User: The target is a DUF2169 domain-containing protein from Pseudomonadaceae, possibly just one domain of it.

Target sequence: MPELILGGIPVTLCSGVPAVSYDAPDGYTDAVLSGGRPVRMRHFKKRTITITGTGWIDTGLDSLDWDAYHELWSPAPMRLSTVLPQATLTSDARPDESVIAEALVSGRRVSTPVEMVGRVASMTPVAGASLYEVVWYPRFTVLCTPPPASLADRVVSWQLFCREV

Starting minibinder, 85 residues: SNYYYALQNDIDDAEYLAEKAAEDPKYRRLFLRKLRQLIKAVKKLFPEYEEEIEELYELYEEIKEDPYDEEAIEAFIELLEEIIQ

Co-folded model of the target and the binder:
Amino acid sequence: MPELILGGIPVTLCSGVPAVSYDAPDGYTDAVLSGGRPVRMRHFKKRTITITGTGWIDTGLDSLDWDAYHELWSPAPMRLSTVLPQATLTSDARPDESVIAEALVSGRRVSTPVEMVGRVASMTPVAGASLYEVVWYPRFTVLCTPPPASLADRVVSWQLFCREV
Amino acid sequence: SNYYYALQNDIDDAEYLAEKAAEDPKYRRLFLRKLRQLIKAVKKLFPEYEEEIEELYELYEEIKEDPYDEEAIEAFIELLEEIIQ
Repeated sequence: MPELILGGIPVTLCSGVPAVSYDAPDGYTDAVLSGGRPVRMRHFKKRTITITGTGWIDTGLDSLDWDAYHELWSPAPMRLSTVLPQATLTSDARPDESVIAEALVSGRRVSTPVEMVGRVASMTPVAGASLYEVVWYPRFTVLCTPPPASLADRVVSWQLFCREV
Repeated sequence: SNYYYALQNDIDDAEYLAEKAAEDPKYRRLFLRKLRQLIKAVKKLFPEYEEEIEELYELYEEIKEDPYDEEAIEAFIELLEEIIQ
């Protein structure tokens, strides 16, 4: 599991592993295009990223400008399944982690090489593959609400709310 | 059985790539490759749709000649969705 990075600042947690939630602004909206294709808009949807944890957050975040946009490099992976050996990720990938792919062949997972052009993952075809799954650690440009946690206090629950811009 | 959902993701990807190819020519090759891959998948999974598959190839050739042909792209996507229901 890679380290959480916000605004270029690695967030060192004194305890536990942060929980990450990727919420779409809406799953089904009146903004669905003619023909009822809500999935078509997934590549253009902006997300809310919620990160929760316990314990003390490193003091580096005290100097963050919470009114500015920052890059969030998430510690939690995203996944996409396709029938074809080419898939477009639904976010940018963090540059310090590899995008990986596996083919499903007769119930077994088989690793396959991935080449990236922007968000497009091109996988080496695997004979007998019924499906492919692409896994990446996302990065986002976000505006975050500062956590309420005091840096001088004891173990507490904390939460970061980040809006993708 | 579960490939229907993944195939829908591939159709959505084709729509995304159509918009990217209109904005940035480096995506044109990836877009056209995705369309060819989709025709091959439909031909394998739904071989009874011979006439519709031939129409997909014809639309592909129109799109290859003009990747900004929104009407041909829309017709291609609609025909795919009609085949896989």

What is the site like?

Reply: It spans strands and loops. The target's Ser81 to Thr88 stretch mixes polar and hydrophobic side chains, Val117, Val120 and Leu131 add nonpolar surface, and Arg37, Arg40 and Arg42 bring positive charge. All structures and effects on binding here are computed predictions, not measurements.

User: Binder Leu7, in helix 1, rests against target Val83. True or false: relative to the starting design, L7T is predicted to favor binding.

Reply: False; it is predicted to disfavor binding. Thr7 only grazes Val83, probably because it is too short to replace leucine's hydrophobic contact. The starting design remains the running best.

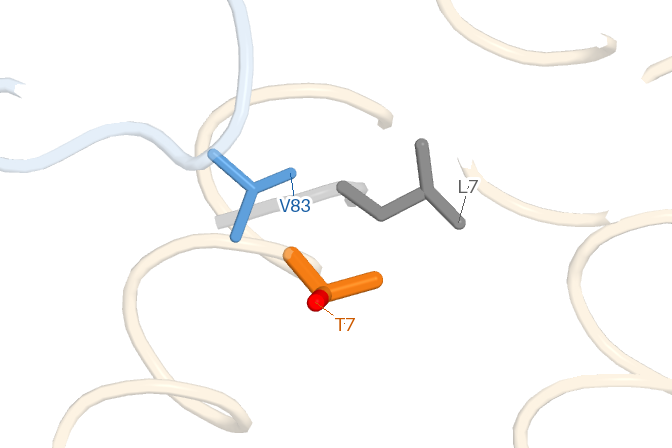
L7T beside target Val83, with the old side chain gray, the new one orange and target residues blue. These views use one predicted model apiece and draw its polar contacts as dashes; some don't hold up in repeat predictions, and the text doesn't count them.

User: Binder Asp10 hydrogen-bonds to target Val83's backbone and touches Thr82 and Leu84, while binder Glu78, in helix 4, brushes target Arg37. Is the D10N, E78D mutant worth pursuing?

Reply: No, it is predicted to bind far worse. No reliable placement on the target emerges. Position 10 may need its carboxylate to accept hydrogen bonds, but the two substitutions cannot be separated here.

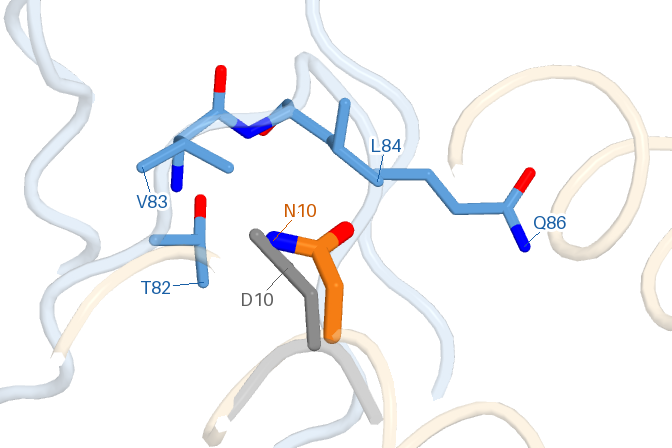
D10N laid onto the earlier pose, near target Thr82, Val83, Leu84 and Gln86.

User: D10E keeps the charge at that backbone contact. Is this mutant a stronger binder?

Reply: No, it is modelled as weaker. Glu10 bonds to target Thr82 instead of Val83's backbone, the binder shifts, and its Asn9 and Asp13 lose bonds to the target backbone. The extra methylene probably pushes helix 1 out of register.

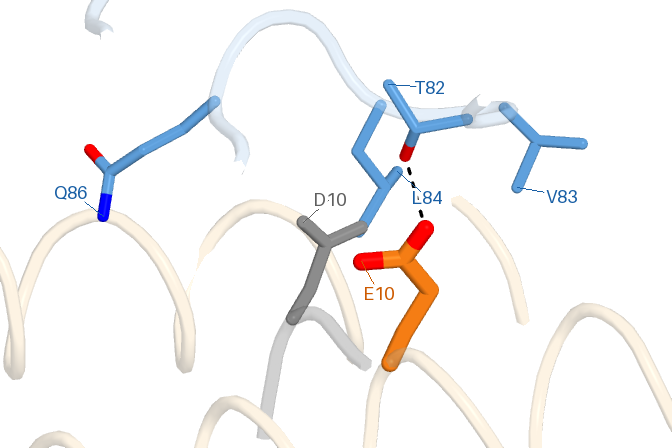
D10E with target Thr82, Val83, Leu84 and Gln86.

User: Binder Lys34, in helix 2, lies against target Leu84 and hydrogen-bonds to Gln86's backbone. True or false: K34I is expected to favor binding.

Reply: False; it is expected to disfavor binding strongly, and its pose is uncertain. Isoleucine is hydrophobic like lysine's stem, but its side chain cannot donate a hydrogen bond, which likely matters here.

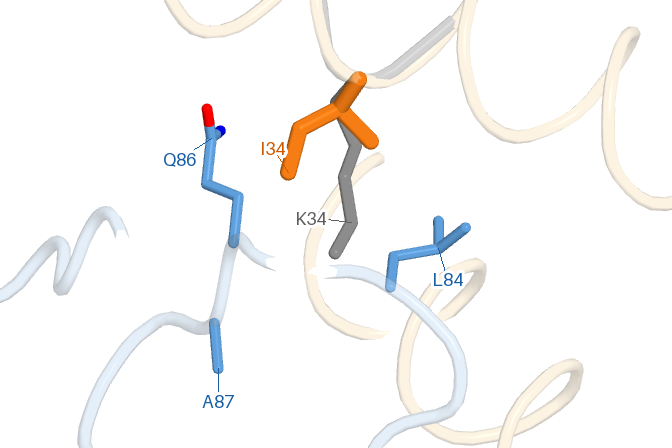
K34I superimposed on the earlier pose, near target Leu84, Gln86 and Ala87.

User: In helix 1, binder Tyr5 grazes target Arg42, and binder Glu15 forms salt bridges with target Arg37 and Arg40. Is Y5F with E15D worth pursuing?

Reply: Not for binding; the prediction is about unchanged, so neither is kept. Phe5 makes no lasting contact and Asp15 bridges only to Arg37. A new salt bridge from binder Asp12 to target Arg42 may compensate.

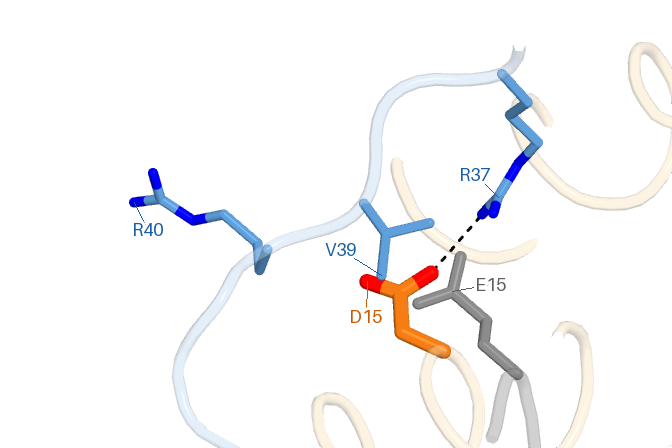
E15D with target Arg37, Val39 and Arg40.

User: Y5R replaces that same tyrosine near target Arg42. Is this mutant a stronger binder?

Reply: Yes, it is predicted to be stronger and becomes the running best. Arg5 has no persistent contact with the target, so the contacts do not explain the gain.

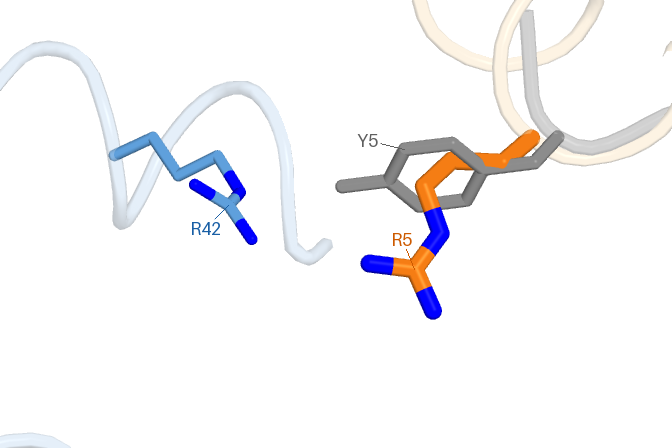
Y5R with target Arg42.

User: Binder Tyr3, early in helix 1, now leans on target Ser130 and Leu131. True or false: relative to the running best, Y3H is predicted to favor binding.

Reply: False; it is predicted to disfavor binding. His3 retains only the Leu131 contact, and its smaller, more polar ring probably covers this patch less well.

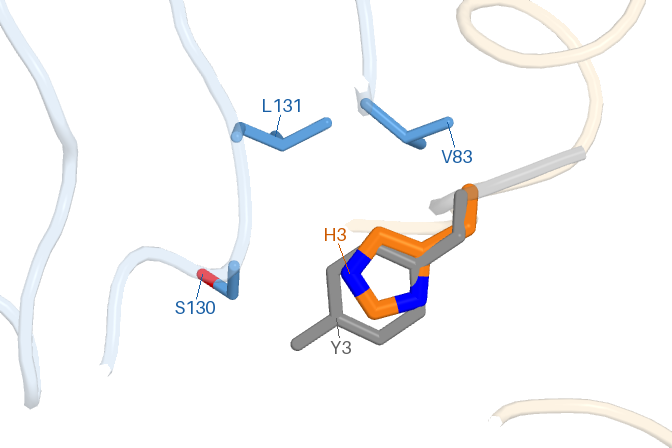
Y3H near target Val83, Ser130 and Leu131.

User: Binder Asp13, in helix 1, touches target Ala87 and hydrogen-bonds to Thr88. Is D13F worth pursuing?

Reply: No, computed binding is much worse, with no dependable pose. A bulky ring probably cannot fit where the helix passes so close to the target strand.

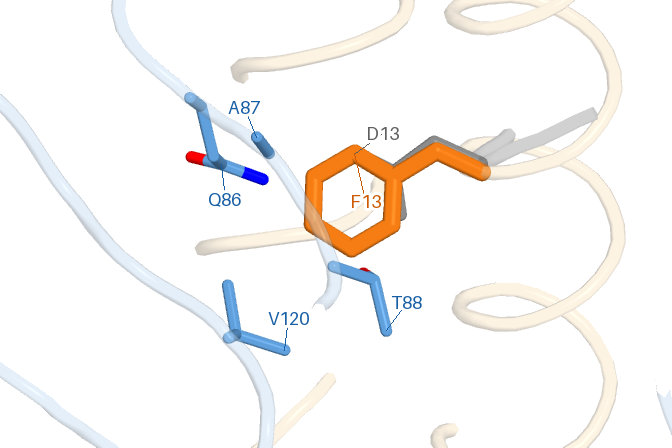
D13F laid onto the earlier pose, near target Gln86, Ala87, Thr88 and Val120.

User: With Arg5 present, binder Asp10 bonds to the backbones of target Val83 and Leu84. Does D10E give a stronger binder in this background?

Reply: No, it is predicted to be far weaker. Glu10 again trades backbone bonding for target Thr82, while binder Tyr3, Ala6 and Leu7 each lose packing. This suggests that the acid must be short for the helix to sit close.

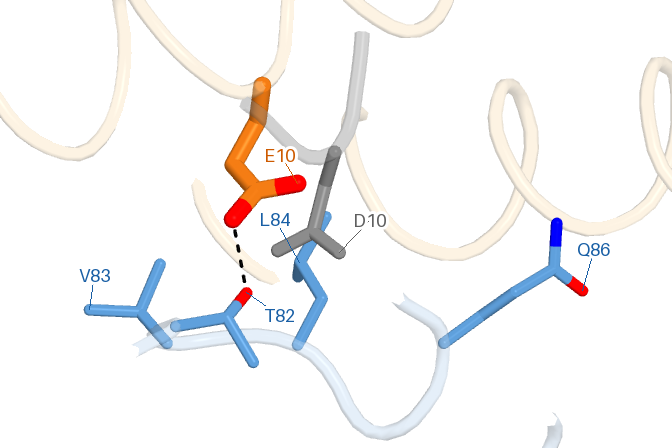
D10E in the Arg5 background, with target Thr82, Val83, Leu84 and Gln86.

User: Binder Asp13 bonds to target Thr88, whereas binder Glu19, further along helix 1, has no stable partner. True or false: D13A with E19D is expected to favor binding.

Reply: False; predicted binding is essentially unaffected, and the pair is dropped. Ala13 just brushes Thr88, Asp19 stays unengaged, and binder Tyr16 gains contact with target Arg119. Avoiding bulk at position 13 seems more important than keeping its hydrogen bond.

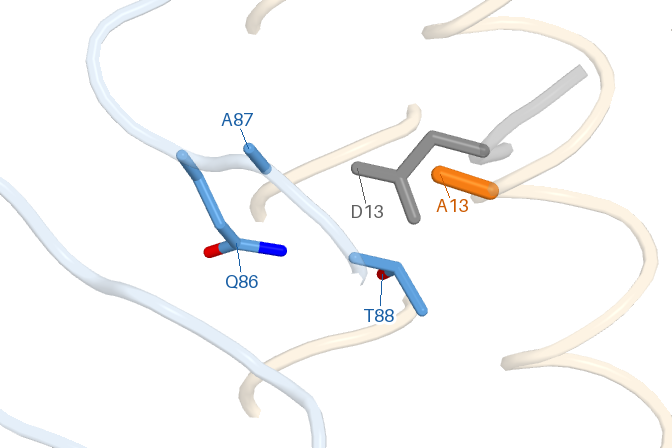
D13A beside target Gln86, Ala87 and Thr88.

User: K34R keeps a positive charge where binder Lys34 meets target Leu84 and Gln86's backbone. Is it worth pursuing?

Reply: No, it is modelled to bind far worse, without a trustworthy pose. Since isoleucine also fares badly, the site probably needs both lysine's slender chain and its compact, hydrogen-bonding tip.

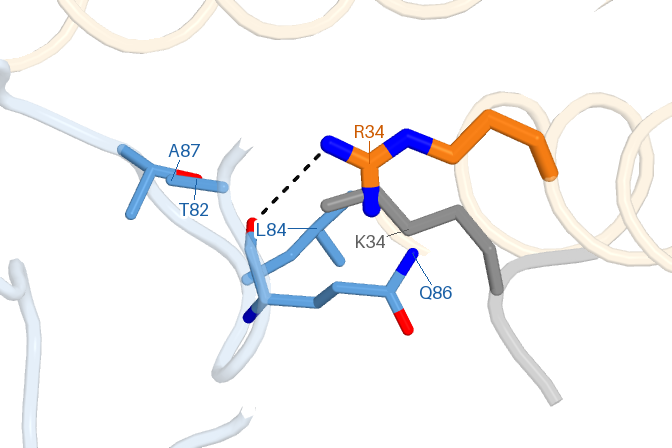
K34R superimposed on the earlier pose, near target Thr82, Leu84, Gln86 and Ala87.

User: Binder Arg33, in helix 2, hydrogen-bonds to target Gln86 and Ser122. Is the R33Y mutant a stronger binder?

Reply: No, it is expected to be weaker. Tyr33 lies against target Pro85 and Gln86 but makes neither bond. Ring packing apparently cannot replace arginine's reach to those polar partners.

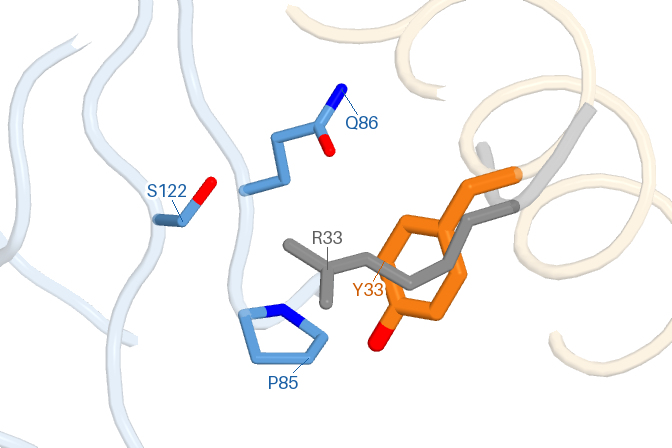
R33Y with target Pro85, Gln86 and Ser122.

User: In the running best, binder Glu15 only skims target Val39. True or false: E15Q is predicted to favor binding.

Reply: False; it is predicted to disfavor binding, although Gln15 gains a hydrogen bond to target Arg40's backbone. Losing negative charge beside an arginine-rich loop may be the cost, which fits the earlier tolerance of aspartate.

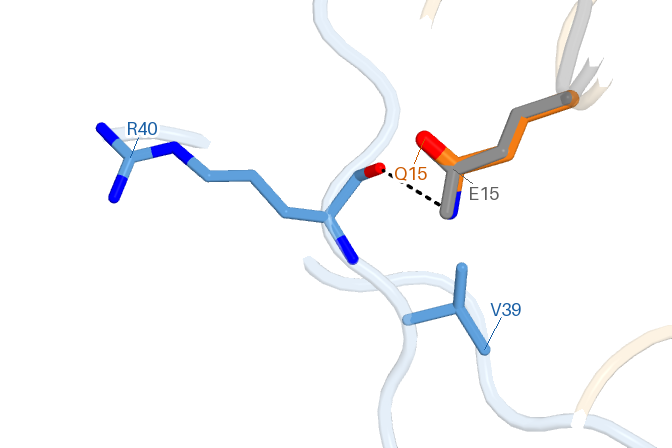
E15Q near target Val39 and Arg40, with the old binder laid onto the new pose.

User: Binder Ala6, in helix 1, sits against target Ser81 and Thr82. Is A6L worth pursuing?

Reply: Yes, it is predicted to bind better, and it joins Y5R in the running best. Leu6 touches target Ser81 and reaches Val83, while binder Asp10 gains a bond to target Thr82. The added hydrophobic cover plausibly outweighs contacts lost by binder Tyr3 and Asn9.

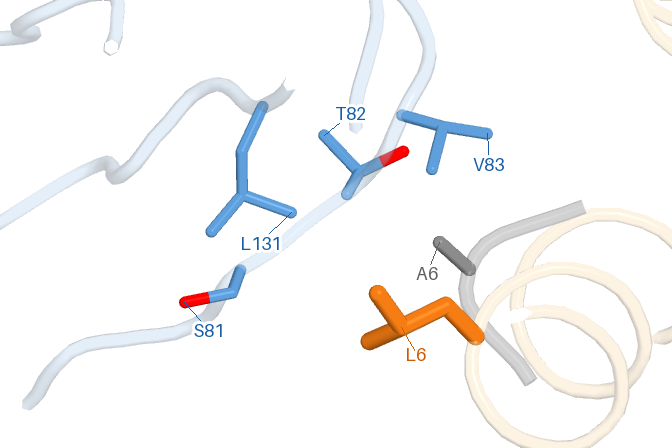
A6L with target Ser81, Thr82, Val83 and Leu131.

User: Binder Gln8, in helix 1, has no regular partner, and Gln37, in helix 2, touches target Leu84 and Pro85. Is the Q8M, Q37L mutant a stronger binder?

Reply: Yes, it is computed to be stronger, and both substitutions carry forward. Met8 grazes target Arg40, Leu37 keeps glutamine's partners, and binder Arg33 and Glu78 gain polar links to target Gln86 and Arg37, respectively. Leucine may suit its nonpolar neighbors better, but neither substitution can be credited alone.

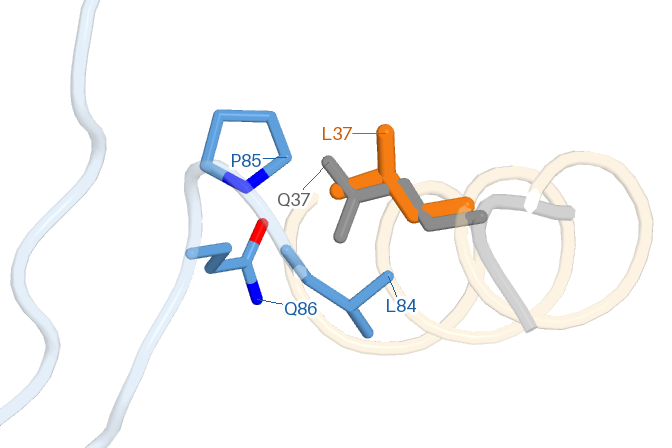
Q37L beside target Leu84, Pro85 and Gln86.

User: Binder Glu19 now lightly contacts target Leu33. True or false: relative to the running best, E19L is expected to favor binding.

Reply: False; modelled binding stays about the same, so Glu19 remains. Binder Leu19 and Tyr16 both settle against target Phe44, suggesting that extra packing there adds little.

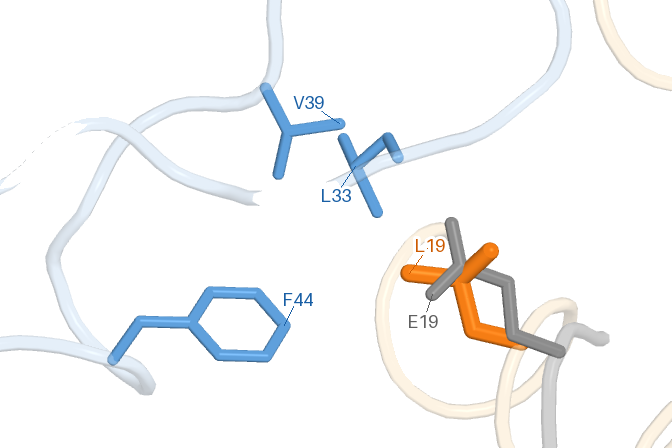
E19L near target Leu33, Val39 and Phe44.

User: Binder Leu30, in helix 2, touches target Val117 and Val120 and bonds through its own backbone to target Gln86. Binder Glu78 forms a salt bridge with target Arg37. Is L30A with E78W worth pursuing?

Reply: Not for binding; it is predicted to be roughly unchanged and is not kept. Ala30 loses Val117 but retains Val120 and the backbone bond, while Trp78 has no consistent contact. Leucine's bulk and that salt bridge both appear dispensable, though the pairing could hide opposing effects.

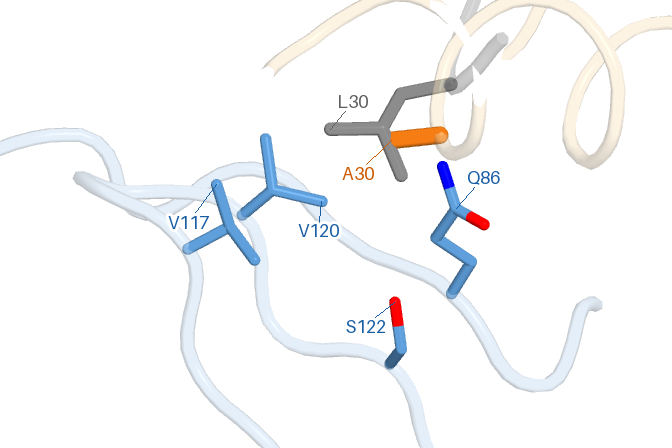
L30A with target Gln86, Val117, Val120 and Ser122.

User: Which design is best overall, and what does this target want from a binder?

Reply: The best carries Y5R, A6L, Q8M and Q37L. It is predicted to bind far better than the start, with a confidently modelled interface.

Its sequence: SNYYRLLMNDIDDAEYLAEKAAEDPKYRRLFLRKLRLLIKAVKKLFPEYEEEIEELYELYEEIKEDPYDEEAIEAFIELLEEIIQ

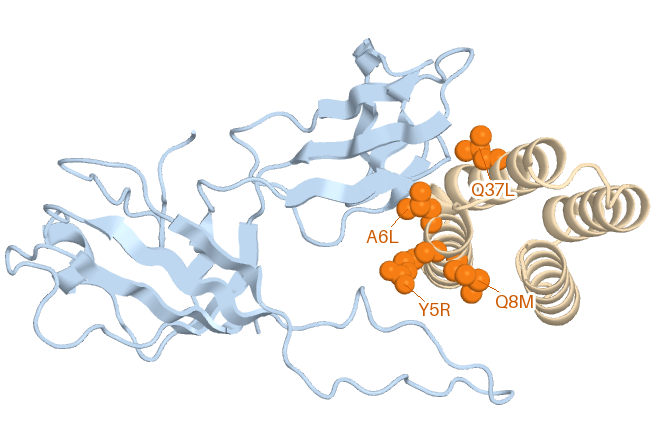
The final complex, with the target pale blue, the binder pale orange and side chains that differ from the start as orange spheres.

The predictions favor a close polar fit along the target's Ser81 to Thr88 stretch. That means a short aspartate at binder position 10, beside target Thr82 to Leu84, and lysine at binder position 34, reaching target Gln86's backbone. Around these, they favor hydrophobic cover: binder Tyr3, Leu6 and Leu7 over target Val83, and binder Leu38, probably helped by Leu37, over target Leu84.

They also favor binder Arg33 for hydrogen bonding to target Gln86, and an acid at binder position 15 near the target's arginines. Binder Arg5 helps for reasons that remain unclear, while positions 19, 30 and 78 appear more tolerant.

The changes to avoid in the binder are a bulky ring at 13, smaller and more polar residues at 3 and 7, loss of the charge at 15, tyrosine at 33, and even seemingly conservative substitutions at 10 and 34.